Engineer: The target is the head-tail adaptor protein from Alphaproteobacteria.

Target sequence: MRSGSLRDRVVFEAESLTPDGGGGNMRAWVAAVTTRGQFIPERGRERLETGRLEAALGGVLRVRSSAATRAITPEHRVTINGDVFQIRSVSNPDRRNKMIEMSVERGVAT

Starting minibinder: MSPELRAILEFEARLNRRMAENAERQLRASGGEYDEDERQYIRQFIAMRKRVIAALEELLRQQ

Computed backbone of the complex, before any changes:
Amino acid sequence: MRSGSLRDRVVFEAESLTPDGGGGNMRAWVAAVTTRGQFIPERGRERLETGRLEAALGGVLRVRSSAATRAITPEHRVTINGDVFQIRSVSNPDRRNKMIEMSVERGVAT
Amino acid sequence: MSPELRAILEFEARLNRRMAENAERQLRASGGEYDEDERQYIRQFIAMRKRVIAALEELLRQQ
């Protein structure tokens, strides 16, 4: 109910590529911004006909606007309470920039 | 230890140092953007990165 509660643990990560010594690169996600936020899971109808319970597939993540969080783009990924999500979009605040809203979805990291 | 294992441990130490430095920069730049609970979360995150670094550096010293 309260949309302004910032109790979830949020870590935004940026990808860093480092040569692996074998002609390729090793990808590593590095915590870039560590903050609190509010994850609002998308309430969905039962997606599976079997009734199997799943972790939330996606939703809206709200974080306080700051110099650090304003630099976040869909190229980052985010860990919310230990679960990894992809960032689909970042809302463009059109008034006061007190909060940033992001559409996030559980994805498979490569 | 093998050169491959040493390279892995050194890489992990560098990553954790970068993560700690990023979070420290956040705290220095925060002004009034974070409440005390959020600042404490960031401090705890930094402390964990530093503990991981210390453990990795100890392993690297033992050879």
């Amino acid at each position: 109910m309260r949309s302004g509660s910032l109790r979830d643990r949020v870590v935004f990560e940026a990808e860093s590529l480092t040569p692996d010594g074998g002609g390729g690169n090793m990808r590593a996600w590095v915590a870039a911004v560590t903050t609190r936020g509010q994850f609002i899971p998308e309430r969905g109808r039962e997606r599976l006909e079997t009734g199997r319970l799943e972790a939330a597939l996606g939703g809206v993540l709200r974080v306080r606007s700051s110099a650090a969080t304003r630099a976040i783009t869909p190229e980052h990924r985010v860990t919310i309470n230990g679960d990894v999500f992809q960032i689909r979009s970042v809302s463009n605040p059109d008034r006061r920039n007190k909060m940033i809203e992001m559409s996030v979805e559980r994805g498979v990291a490569t | 230890m093998s050169p491959e294992l040493r390279a892995i441990l050194e890489f992990e130490a560098r990553l954790n140092r970068r993560m700690a430095e990023n979070a420290e920069r956040q705290l220095r730049a925060s002004g009034g953007e974070y409440d005390e609970d959020e600042r404490q979360y960031i401090r705890q995150f930094i402390a964990m990165r530093k503990r991981v670094i210390a453990a990795l550096e100890e392993l690297l010293r033992q050879q």

Analyst: All structures and outcomes here are computed from models of the interface, not measured.

Engineer: Is Y41L, in the binder's second helix, an upgrade?

Analyst: No, more of a predicted sidegrade, so the starting design remains the current lead. Like tyrosine, leucine rests against target Arg9, Thr34, Thr35 and Arg36, suggesting the aromatic ring is dispensable. Binder Phe11 and Arg14 also pick up contacts with target Asp20.

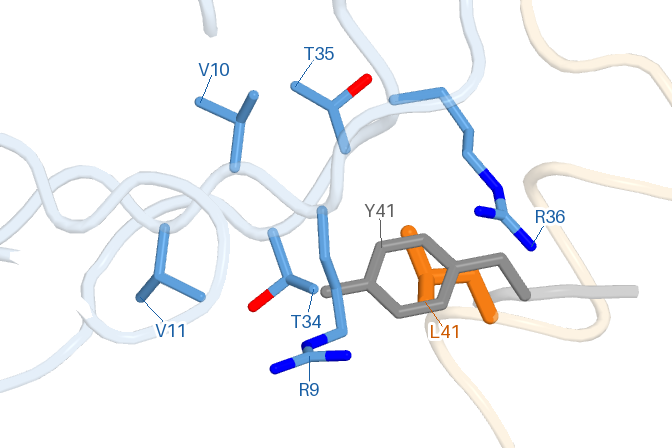
Y41L beside target Arg9 and Thr34 to Arg36, with the old side chain gray, the new one orange and target residues blue. These views use one predicted model apiece and draw its polar contacts as dashes; a bond that most other predictions lack is treated as absent in the text.

Engineer: Quick sanity check on E33Y, in the first helix: gain, loss, or wash?

Analyst: A large predicted loss. Binder Glu33 touches Ser66 in a target loop, whereas the bulky, uncharged tyrosine leaves the binder without a reliable placement. That modest original contact hardly explains such a drop.

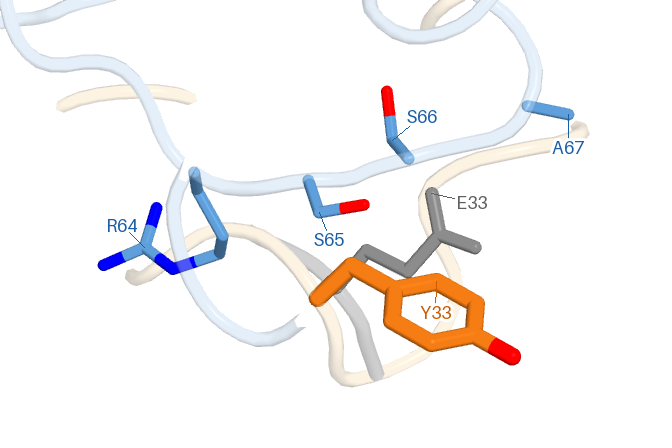
E33Y laid onto the earlier design's pose, near target Arg64 and Ser66.

Engineer: Does E33D make the binder–target association less stable?

Analyst: Yes, the modelled association becomes less stable. Aspartate keeps the negative charge and still meets target Ser66. Its shorter reach may position that charge less well.

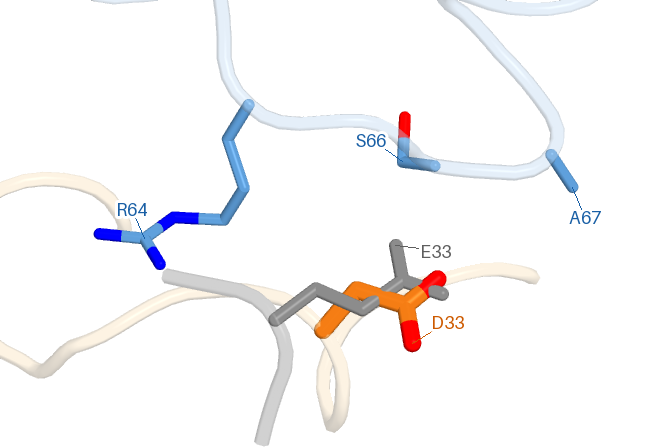
E33D near target Arg64, Ser66 and Ala67.

Engineer: What's E33A likely to do to binding?

Analyst: Likely diminish it sharply. Alanine removes the acidic group and most of the side chain that meets target Ser66, and the predicted arrangement becomes uncertain. Excess bulk therefore can't be the only problem at this position.

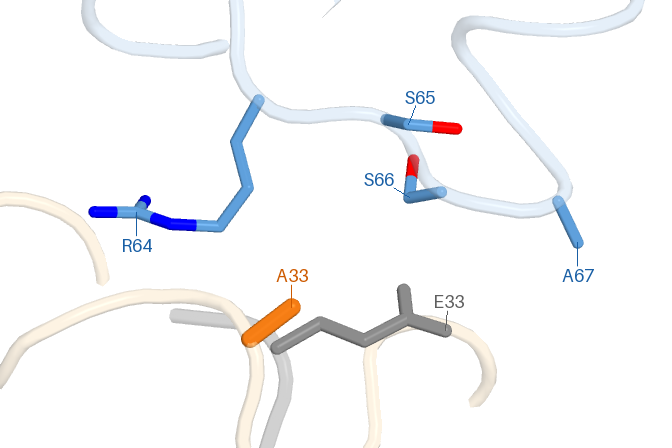
E33A laid onto the earlier design's pose, near target Arg64 and Ser66.

Engineer: Does the R18S variant lose affinity for the target?

Analyst: Yes, predicted affinity is lost. Arg18, in the binder's first helix, hydrogen-bonds to target Ser16 and lies against Val30. Serine, apparently too short, drops the bond and only grazes Val30. Binder Glu38 also loses its packing against target Arg36.

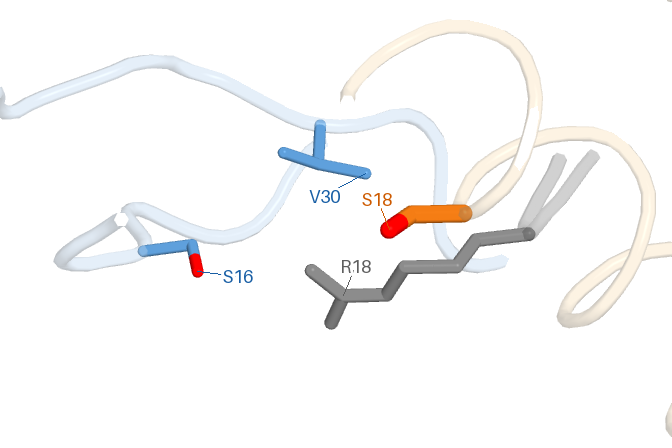
R18S beside target Ser16 and Val30.

Engineer: Classify the effect of E33V on interface affinity: enhancing, neutral, or detrimental?

Analyst: Strongly detrimental in the prediction. With valine replacing the glutamate beside target Ser66, no dependable complex emerges. Aspartate is the mildest replacement, so negative charge probably matters, perhaps because target Arg64 is nearby, though Glu33 shows no salt bridge to it.

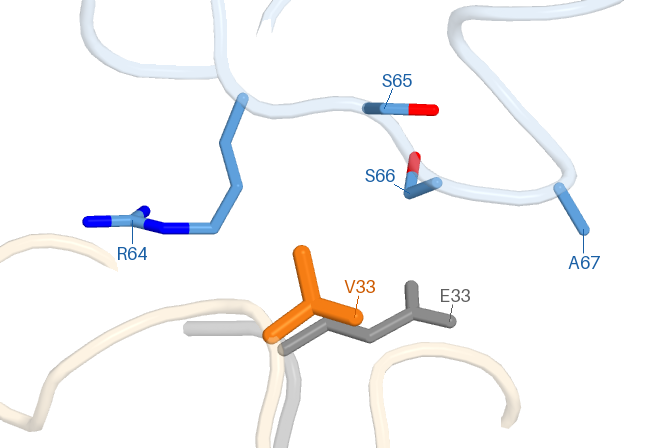
E33V laid onto the earlier design's pose, near target Arg64 and Ser66.

Engineer: Is E38H, in the second helix, an upgrade?

Analyst: No, a predicted downgrade. Binder Glu38 forms a salt bridge with target Arg64 and hydrogen-bonds to Thr35 and the Arg36 backbone. Histidine keeps Thr35 and bonds to the Thr34 backbone, but gives up both arginines, while binder Glu33 leaves target Ser66. The ring may fit this spot poorly.

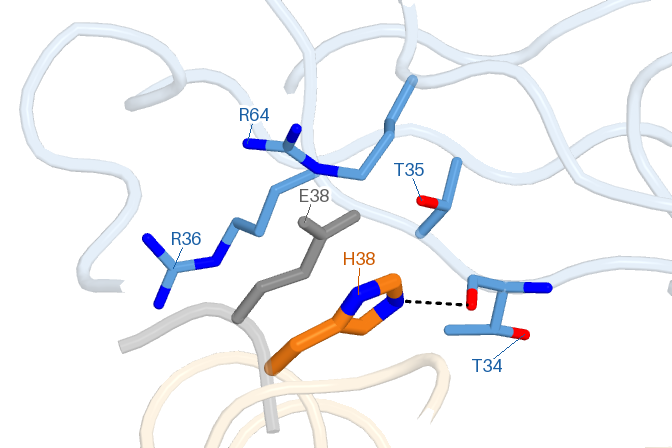
E38H among target Thr34, Thr35, Arg36 and Arg64.

Engineer: F11E: gain, loss, or wash?

Analyst: A predicted loss. Phe11, in the binder's first helix, covers target Thr18, Met26 and Ala28, while glutamate just brushes Thr18. A charged group seems a poor match for this largely nonpolar patch.

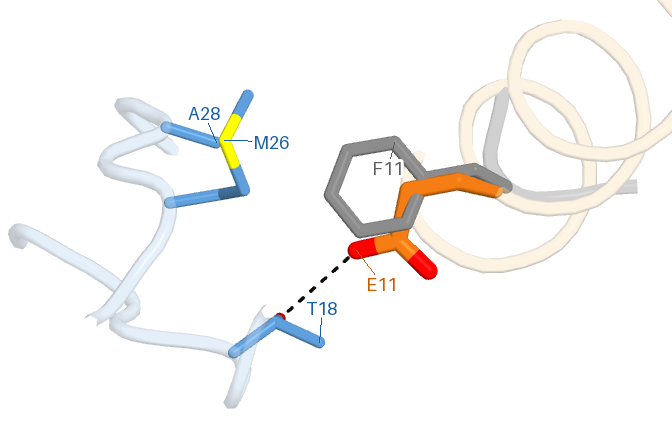
F11E beside target Thr18, Met26 and Ala28.

Engineer: Does R18Y make the association less stable?

Analyst: Yes, much less stable in the model, which can't settle on how the binder sits. A rigid ring presumably can't imitate arginine, which lays its flexible stem against target Val30 and offers its polar tip to Ser16.

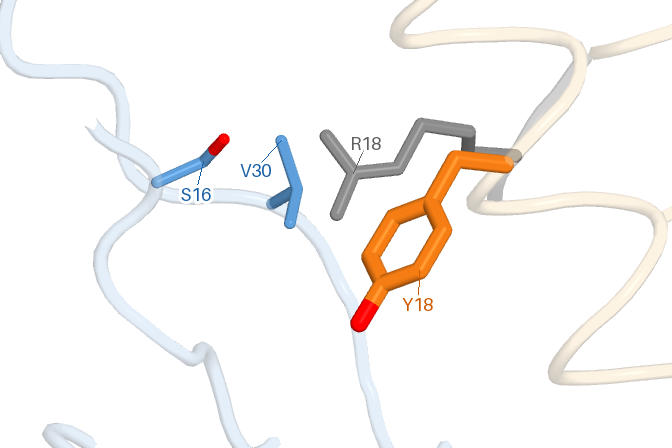
R18Y with target Ser16 and Val30.

Engineer: What's Y41Q likely to do to binding?

Analyst: Likely weaken it greatly. Tyrosine's seat against target Arg9 and Thr34 to Arg36 gives way to an uncertain binding geometry. Since leucine is tolerated, the site probably wants hydrophobic bulk against the threonine methyls and arginine stems, which polar glutamine supplies poorly.

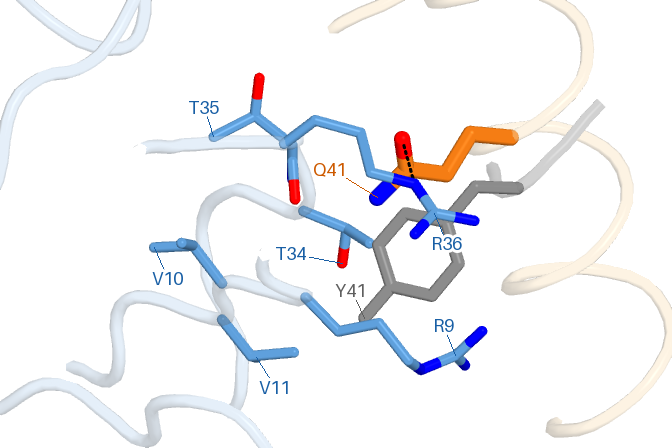
Y41Q with target Arg9 and Thr34 to Arg36.

Engineer: Does the I42Q variant lose affinity?

Analyst: Yes, predicted affinity falls steeply, and the docking becomes unreliable. Binder Ile42 makes only glancing contact with target Thr34, too little to explain this. It may also help hold the binder's helices together, a job suited to a hydrophobic side chain.

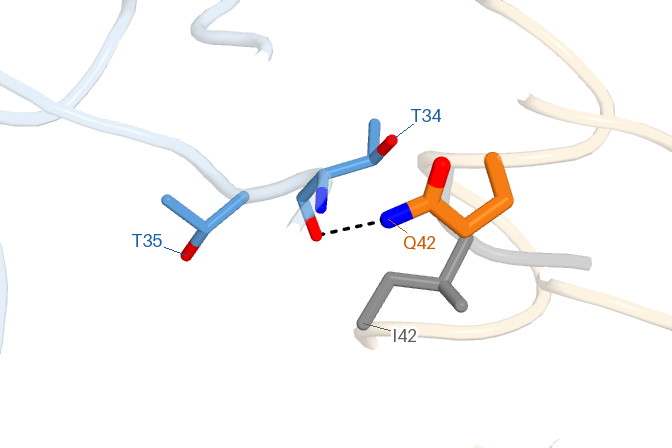
I42Q near target Thr34 and Thr35.

Engineer: How would you classify F11K?

Analyst: Detrimental to predicted affinity. Lysine keeps phenylalanine's contact with target Met26 but loses Thr18 and Ala28. Both charges fare worse here, which points to a preference for nonpolar side chains.

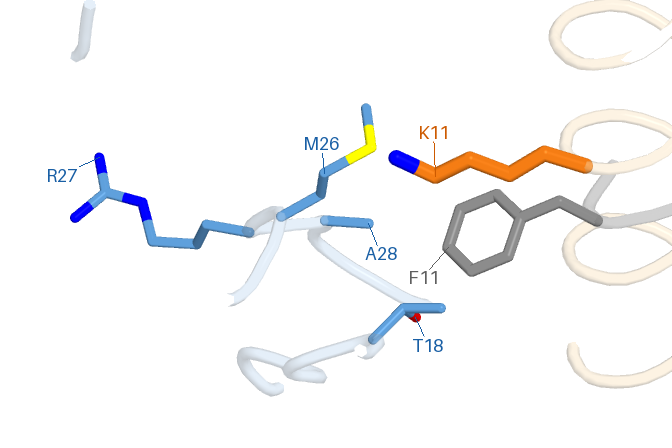
F11K beside target Thr18, Met26 and Ala28.

Engineer: Is S30E, in the first helix, an upgrade?

Analyst: Yes, a predicted upgrade, and this variant becomes the current lead. Binder Ser30 has no lasting target contact, but glutamate reaches Ala67, nestling against it and hydrogen-bonding to its backbone. Backbone NH groups at the start of a short helix like this one suit a carboxylate. That plausibly outweighs binder Glu33 losing contact with target Ser66.

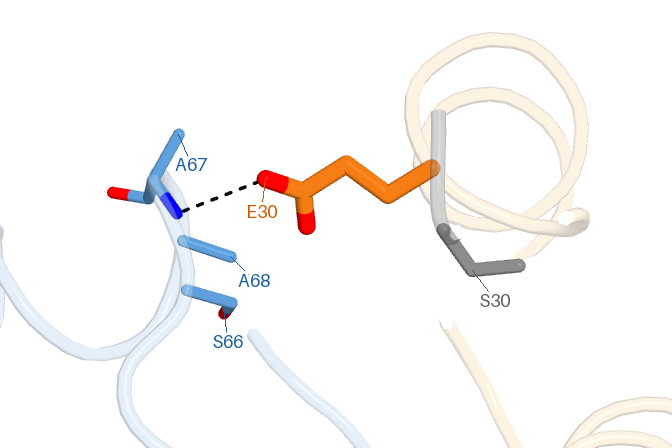
S30E beside target Ser66, Ala67 and Ala68.

Engineer: With S30E in place, is E38T a gain, loss, or wash?

Analyst: A predicted gain, so the current lead now carries both changes. Threonine sits against target Thr35 and Arg36, giving up glutamate's hydrogen bond to Thr35 and salt bridge to Arg64. Binder Asp35 also loses its bridge to Arg64, and binder Gln26 its packing against target Thr34. The contacts don't readily explain the gain, though a compact side chain may fit better than glutamate or histidine.

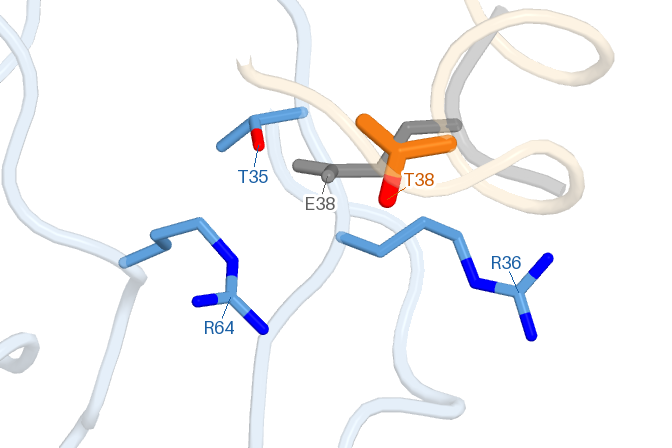
E38T beside target Thr35, Arg36 and Arg64.

Engineer: Does L15V make the association less stable?

Analyst: No, predicted stability is about the same, and the current lead stands. Leu15, in the binder's first helix, leans on target Ala28, while the shorter valine skims Thr18, Ala28, Trp29 and Val30. Close packing here appears optional.

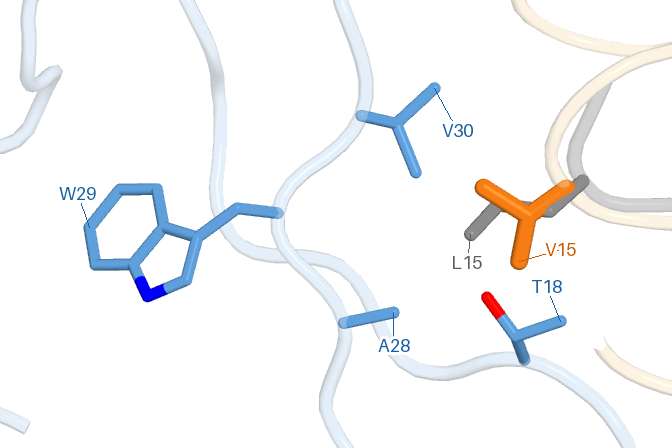
L15V near target Thr18, Ala28, Trp29 and Val30.

Engineer: What's Y41L likely to do to binding on the current lead?

Analyst: Likely nothing, so tyrosine stays. Leucine again preserves the contacts with target Arg9 and Thr34 to Arg36, although binder Thr38 slips off target Thr35. Hydrophobic bulk seems sufficient in both backgrounds.

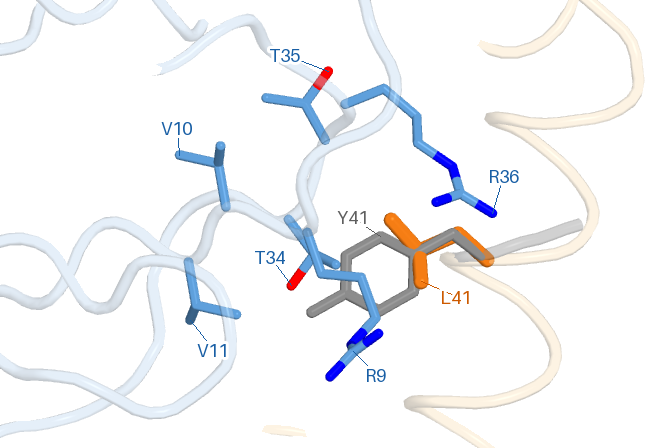
Y41L among target Arg9 and Thr34 to Arg36.

Engineer: Does the F11V variant lose affinity?

Analyst: No, predicted affinity is preserved, and the current lead holds. Here Phe11 covers target Thr18, Pro19, Met26 and Ala28. Valine trades these for Asp20, and binder Arg18 loses a hydrogen bond to target Thr18. The contacts don't explain this tolerance, but the earlier losses may owe more to added charge than to the missing ring.

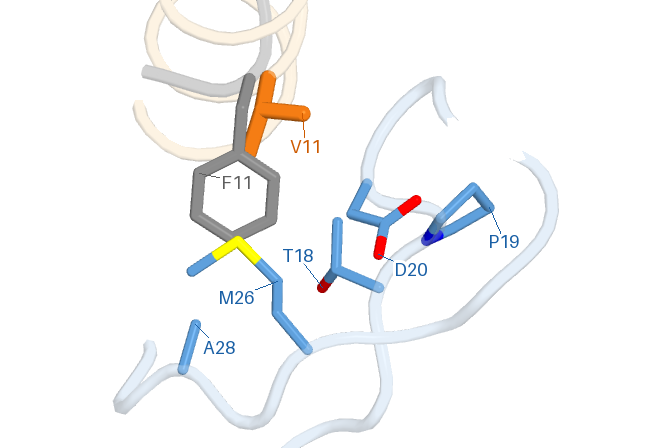
F11V near target Thr18, Pro19, Asp20, Met26 and Ala28.

Engineer: Classify M19E: enhancing, neutral, or detrimental?

Analyst: Neutral in the prediction, so it isn't kept. Like Met19 in the binder's first helix, glutamate lies along target Val30 and Ala31, and it adds a hydrogen bond to the Ala31 backbone. The cost of pulling a charged group from water may cancel that benefit.

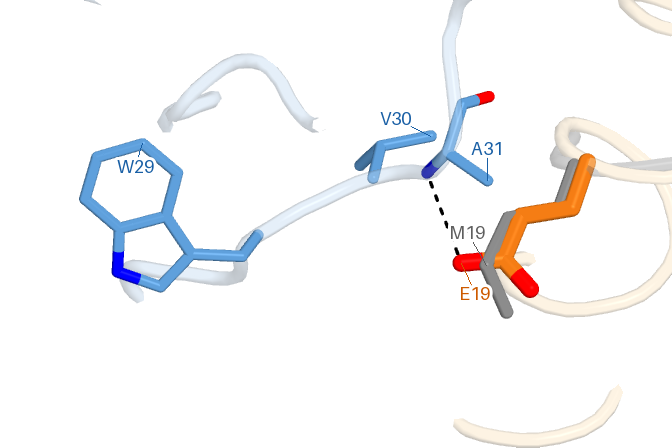
M19E beside target Trp29, Val30 and Ala31.

Engineer: Is F11L an upgrade?

Analyst: No, a predicted sidegrade, and phenylalanine stays. Leucine keeps target Thr18 and Met26 while letting go of Pro19 and Ala28. As with valine, a smaller nonpolar side chain seems adequate in this background.

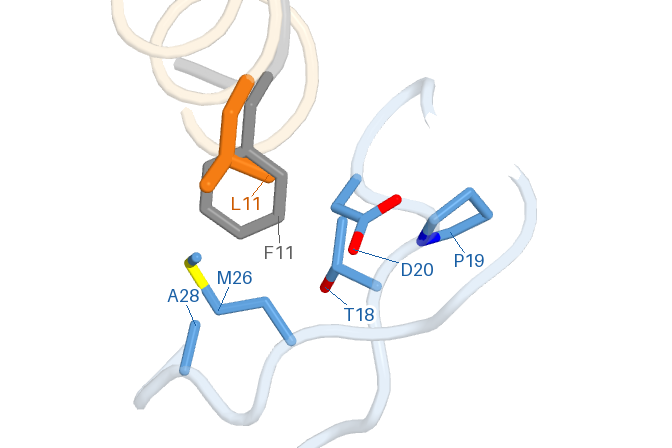
F11L near target Thr18, Pro19, Asp20, Met26 and Ala28.

Engineer: Which design comes out best overall?

Analyst: The one carrying S30E and E38T, predicted to bind far better than the start: MSPELRAILEFEARLNRRMAENAERQLRAEGGEYDEDTRQYIRQFIAMRKRVIAALEELLRQQ

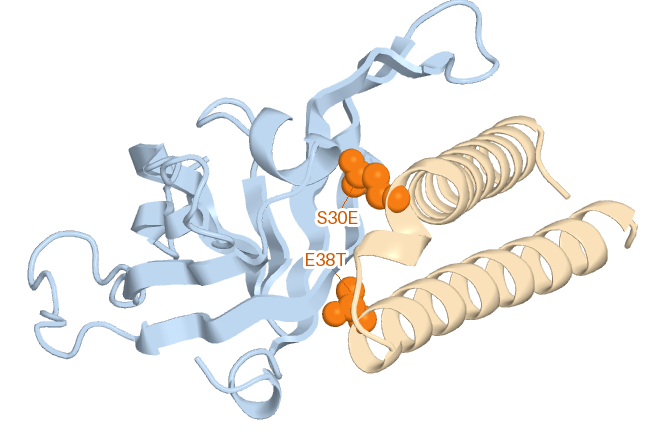
The final complex, with the target pale blue, the binder pale orange and the changed side chains as orange spheres.

Engineer: What does this target want from a binder?

Analyst: The predictions favor two helices lying against its strands. On the first, they favor a nonpolar residue at 11 near target Met26, arginine at 18 for Ser16 and Val30, and glutamate at 30, which in the final model bonds to Ser66 and the backbone of Ala67 and Ala68. Positions 15 and 19 tolerate the changes tried. Binder Asn22 and Gln26 bond to the target backbone, and Phe45 meets target Val11, Ala31 and Thr34, though these three are untested.

On the second helix, the predictions favor compact threonine at 38, tyrosine or leucine at 41 and isoleucine at 42, all against target Thr34 to Arg36. Judging from the starting design, they disfavor charge at 11, serine or tyrosine at 18, histidine at 38, glutamine at 41 or 42, and replacing Glu33, especially with an uncharged side chain.